How can a binder grip a surface that offers only a little grease among many polar and charged groups? The site on this LysM peptidoglycan-binding domain-containing protein from Chloroflexota mixes aromatic and proline rings with hydroxyls, carboxylates and loop backbone. Covering the rings is generally favorable, but each polar group that loses its water needs a new partner.

Target: MEEKERQAEAAAREEAAEVESRRTYAAEAKAAAAGRTYVVKSGDTLSGIALDMYGDAGRWPEIFEANKDKIKDPNLIYPGQELRIP

Starting minibinder, 93 residues: SISAEEFAKLLEEYLKKGDLEGIKKIVRKVRKEGKPTREQLIALLKAHRKILEERGAEEIEKYYVDKMLEEAEKGKFVEGAFYNIADVILSYQ

Folding the sequences together gives this model.
């Protein structure tokens, strides 16, 4: 009975370690896929940021789509806001 | 106030002439009269799409403009996009 308990505890510990490892790996992969970030300055627009970051103001929708969790209206961004630049 | 049809005609005329100040003037008029209409946004998006095609733009740029056109034509209007698209068109002049 005691030996069976130790084996069950070891298996549970190993399983928890695997879950944590997968969670950590997934978080790191998501961060790497996010690419660059840009901190909004006073007077910025998404089109102006796209011009600065891509050399093409027309790519602003890529920035908007990457930041839909933060931006509901592409004309409303705020100084200090951190945007993903895909 | 400027109708969407009049806006589209002036926009095309000014783009043809390369008249940057004319484009700024009609955009300013839209801002002064309240907020852009869905039809004015569609006119800008169509003009932008034509410019992208003429410049041989990458597929991803054309994709996003086409997506916005599709949504606007279905009645899904994002008011702020008008000013971003106007800025893009002006950057090409």

All structures and outcomes here are computed, not measured, and real binding may differ. Each mutant is made from the reference, the best design so far, and compared with it.

## Mutant 1

What does I60M do in the binder's fourth helix?

Prediction: The rank is about the same. Neither the starting design nor the version with the more flexible methionine is placed reliably on the target, so the start remains the reference.

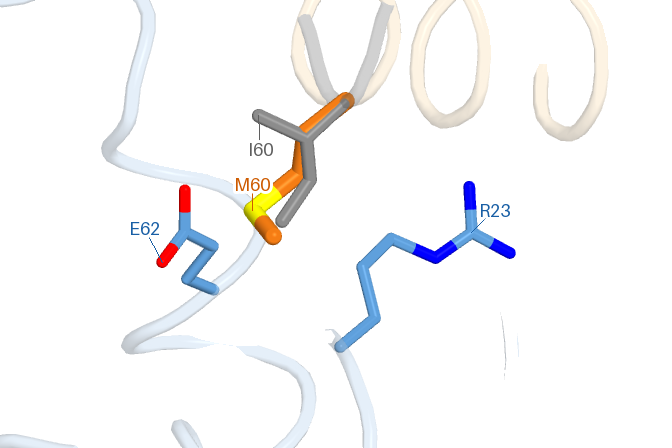
I60M near target R23 and E62, with the old side chain gray, the new one orange and target residues blue. Only one of the repeated predictions is pictured each time, with dashes for its possible hydrogen bonds; the discussion ignores those that don't recur across predictions.

## Mutant 2

How does H48N/Y63F, in helices 3 and 4, compare?

Prediction: It ranks better and becomes the reference. The binder now has a credible placement, yet neither N48 nor F63 touches the target consistently, so contacts do not explain the gain.

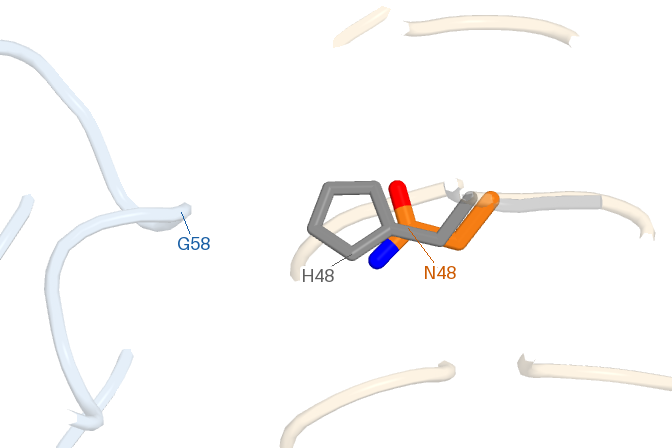
H48N, with target G58.

## Mutant 3

What follows from N84I/D87Q in helix 5?

Prediction: The pair is expected to hurt. In the reference, binder N84 hydrogen-bonds to target S47 and the backbone of S47 and P74, and rests against W60. Binder D87 also bonds to target S47. The mutant's placement is uncertain, plausibly because isoleucine cannot make these bonds, though the longer Q87 may contribute.

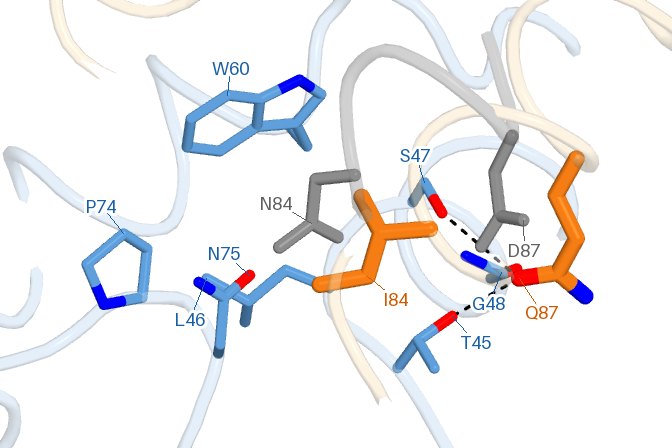
N84I/D87Q, with target S47, W60 and P74.

## Mutant 4

Does G80L/N84M help or hurt?

Prediction: It ranks lower, and no dependable complex emerges. Binder G80 grazes the target loop from D73 to N75, where leucine may not fit, while methionine gives up the amide of binder N84. Either could be responsible.

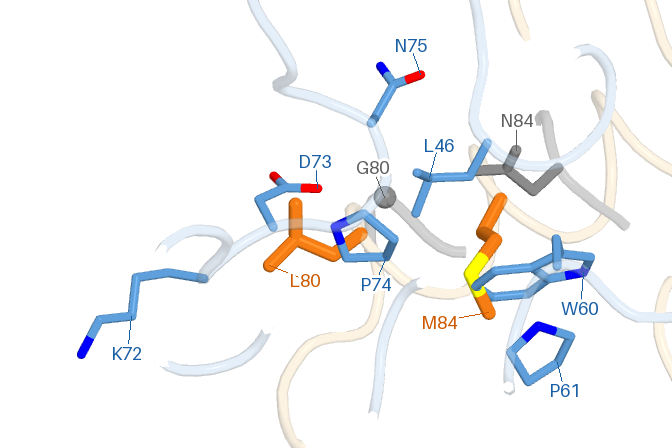
G80L/N84M, with target W60, D73, P74 and N75.

## Mutant 5

Where does E54K/I60L rank?

Prediction: Higher, and both edits are carried forward. Binder I60 only brushes target E62, whereas L60 lies against it, perhaps because leucine branches farther from the backbone. Binder position 54 has no lasting contact, but its charge reversal could suit an acidic site, so the credit cannot be assigned.

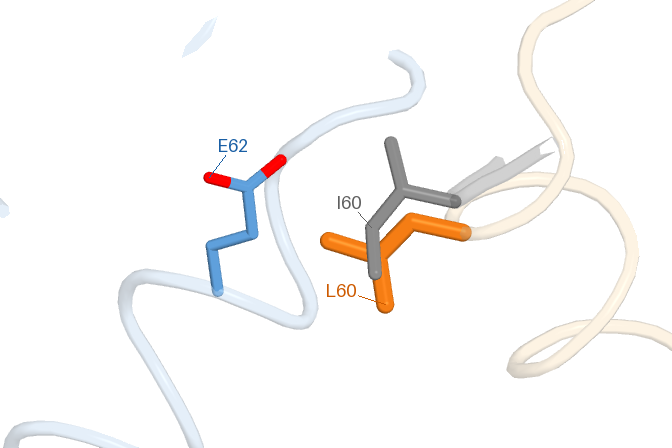
I60L beside target E62.

## Mutant 6

What is the effect of L60W/E61G in helix 4?

Prediction: This mutant ranks far worse and has no reliable placement. Removing binder E61 should ease repulsion from target D56, but tryptophan may be too bulky where binder L60 meets target E62, and glycine tends to weaken helices.

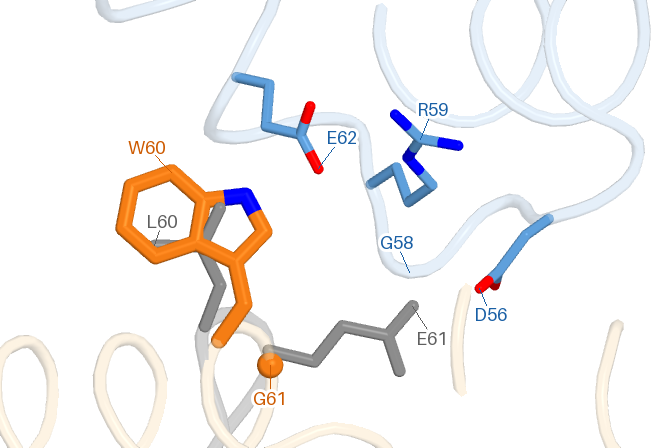
L60W/E61G, with target D56, G58, R59 and E62.

## Mutant 7

How does M68L/G80S fare?

Prediction: It ranks level with the reference and is not kept. Binder L68 covers target W60 as methionine does, and position 80 trades a backbone hydrogen bond to target D73 for a serine bond to the backbone of N75. The binder shifts, gaining contacts through L60 and Y64 and losing others through V78, N84 and I85, changes that may cancel.

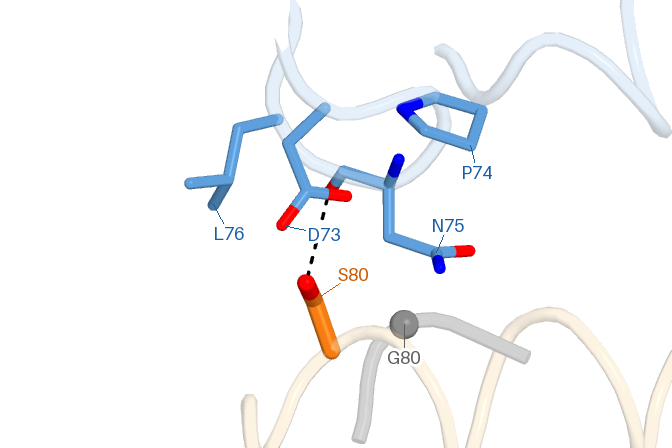
G80S beside the target loop from D73 to L76.

## Mutant 8

What should we expect from E61R/N84S?

Prediction: It ranks much lower, with no trustworthy pose. Arginine looks complementary to target D56, but serine may be too short to reproduce the bonds from binder N84 to the side chain and backbone of target S47. The two effects cannot be separated.

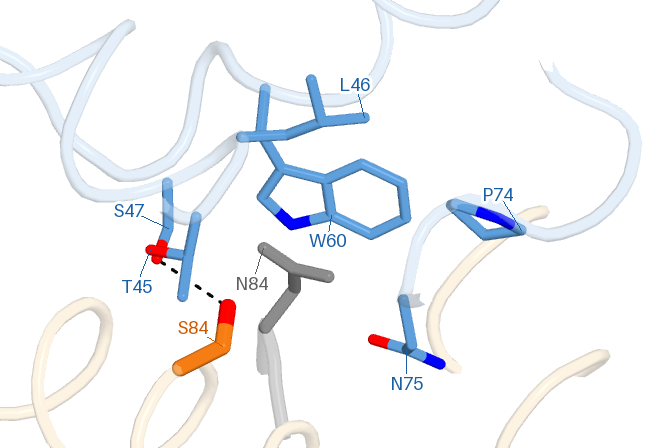
N84S, with target T45, S47 and W60.

## Mutant 9

And K54E/N84Q?

Prediction: These edits are expected to hurt, and the placement becomes doubtful. Glutamine keeps the amide, but its extra carbon may misalign it with target S47. Restoring a negative charge at binder position 54 could also matter.

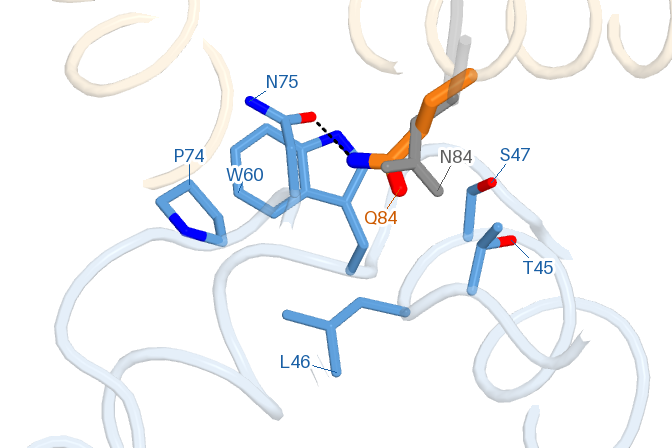
N84Q, with target S47, W60 and N75.

## Mutant 10

How does Y64H/A81S change the ranking?

Prediction: The design ranks far lower and cannot be placed with confidence. Binder Y64 lies against target P61 and E65, while binder A81 skims target W60 and P74. Both replacements are more polar and may cover these rings poorly.

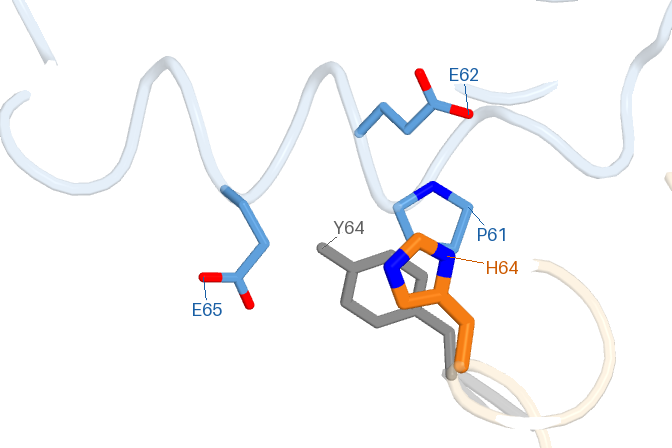
Y64H, with target P61, E62 and E65.

## Mutant 11

What comes of E61K/N84T?

Prediction: It is expected to hurt greatly, leaving no convincing complex. Lysine removes the like-charge pairing with target D56, but threonine probably cannot bond to target S47 as asparagine does. Loss of binder N84 is the common thread with mutants 3, 4, 8 and 9.

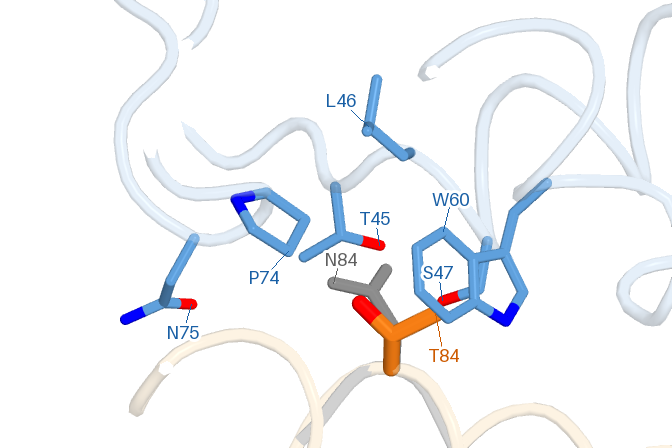
N84T, with target T45, S47 and W60.

## Mutant 12

What does I26V do in helix 2?

Prediction: It ranks far better and becomes the reference. Neither residue has a stable target contact, but the binder repositions: its L60 meets target P61, its E61 meets target G58, and its Y64 reaches target W60. Binder E61 also escapes target D56, while binder V78 and G80 lose their links to target P74 and D73, respectively. Removing a methyl group may alter how the helices pack together, although that is only an inference.

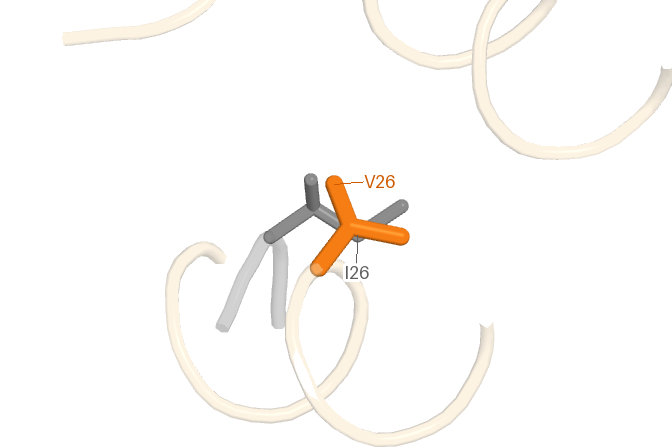
I26V, with no target residue near enough to draw.

## Mutant 13

Does E71K, in helix 4, matter?

Prediction: The rank hardly moves, and the reference stays. Neither side chain engages the target steadily. The salt bridge from binder K76 to target D73 disappears, suggesting that it is dispensable.

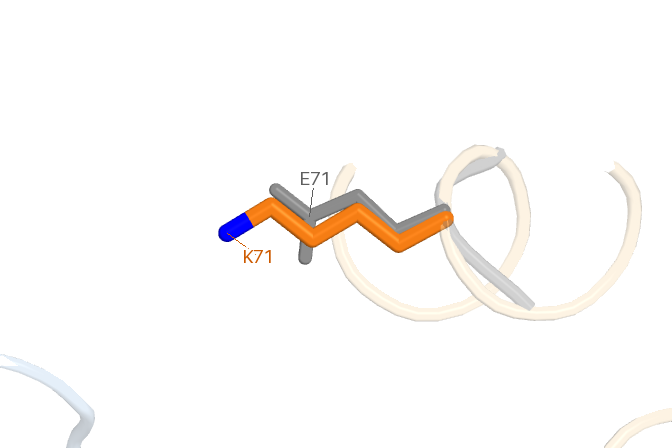
E71K, with no target residue close enough to show.

## Mutant 14

How does Y83T, in helix 5, compare?

Prediction: It ranks worse. Threonine sits more snugly against target T45 than tyrosine does, so the contacts do not account for this. A side chain branched next to the backbone may suit the helix less well.

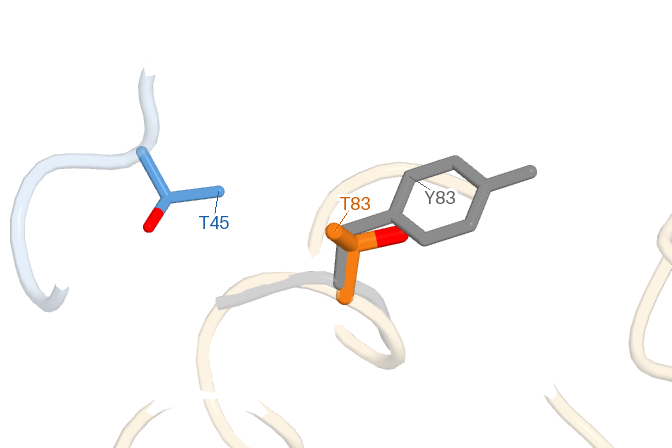
Y83T beside target T45.

## Mutant 15

What happens with L60S/E61Y?

Prediction: The pair ranks lower. Tyrosine keeps the contact with target G58, but serine loses leucine's hold on target P61. Binder Y64 and V78 also stop packing against target E65 and N75, respectively. Reduced nonpolar coverage is a plausible cause.

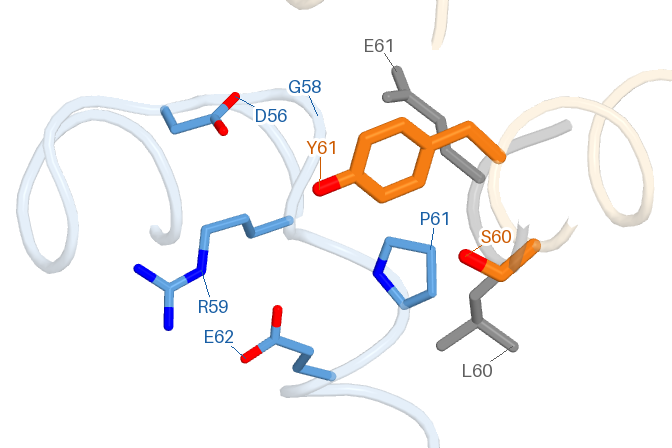
L60S/E61Y, with target G58, P61 and E62.

## Mutant 16

Where does A81G/Y83H land?

Prediction: It ranks about the same and is not adopted. Glycine loosens alanine's contact with target N75, and histidine grazes target T45 just as tyrosine does. Both binder positions seem to allow some variation.

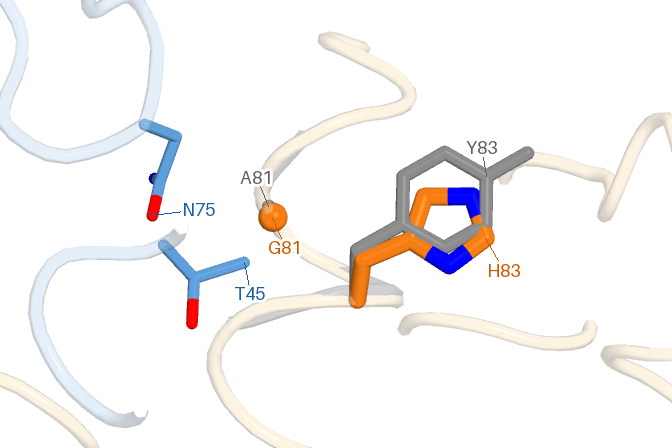
A81G/Y83H, with target T45 and N75.

## Mutant 17

What is the result of Y64L/V78L?

Prediction: It ranks far worse. Binder Y64 spans target W60, P61, F64 and E65 and hydrogen-bonds to E65, whereas leucine reaches only P61. In the binder's loop, position 78 moves from target N75 and L76 to F64, D73 and P74. Losing the ring and hydroxyl seems the likelier cause, but neither edit is tested alone.

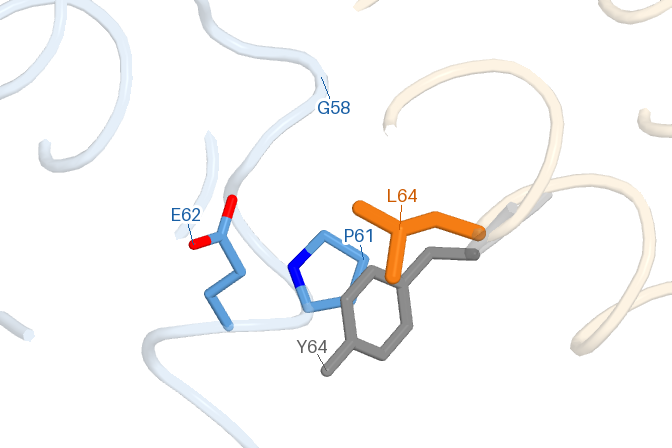
Y64L, with target G58, P61 and E62.

## What the target wants

The best design is mutant 12, which carries I26V/H48N/E54K/I60L/Y63F. It ranks far better than the start and has a confidently predicted interface.

Final sequence: SISAEEFAKLLEEYLKKGDLEGIKKVVRKVRKEGKPTREQLIALLKANRKILEKRGAEELEKFYVDKMLEEAEKGKFVEGAFYNIADVILSYQ

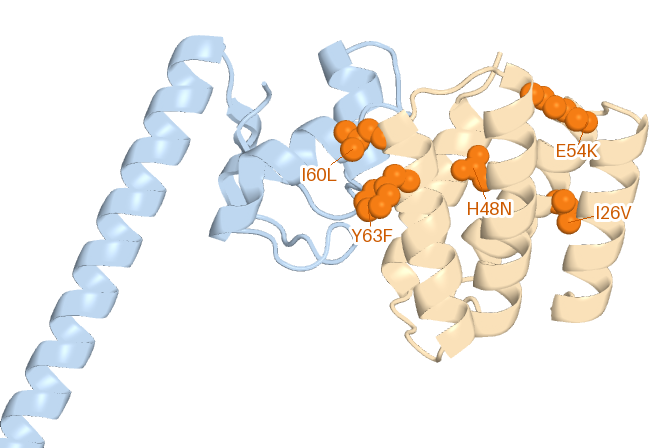
The final complex, with the target pale blue, the binder pale orange and side chains that differ from the start as orange spheres.

The predictions favor a division of labor between two binder helices. Helix 4 covers the target's W60 and P61 patch with leucine at 60, methionine or leucine at 68, and tyrosine at 64, which also bonds to target E65. Helix 5 supplies polar partners: asparagine at 84 for target S47 and N75, and aspartate at 87 for target T45. Around them, binder V78 and A81 rest on target N75, while binder V88 and S91 meet target A57 and L51. Valine is favored at binder position 26, even though it lies away from the interface.

The predictions disfavor threonine at binder position 83, replacing N84, shrinking Y64, and tryptophan or serine at 60. No mutant that replaces binder E61 gains either. Apart from Y83T, these cautions rest on paired edits, and the most repeated of them is to keep the short amide of N84.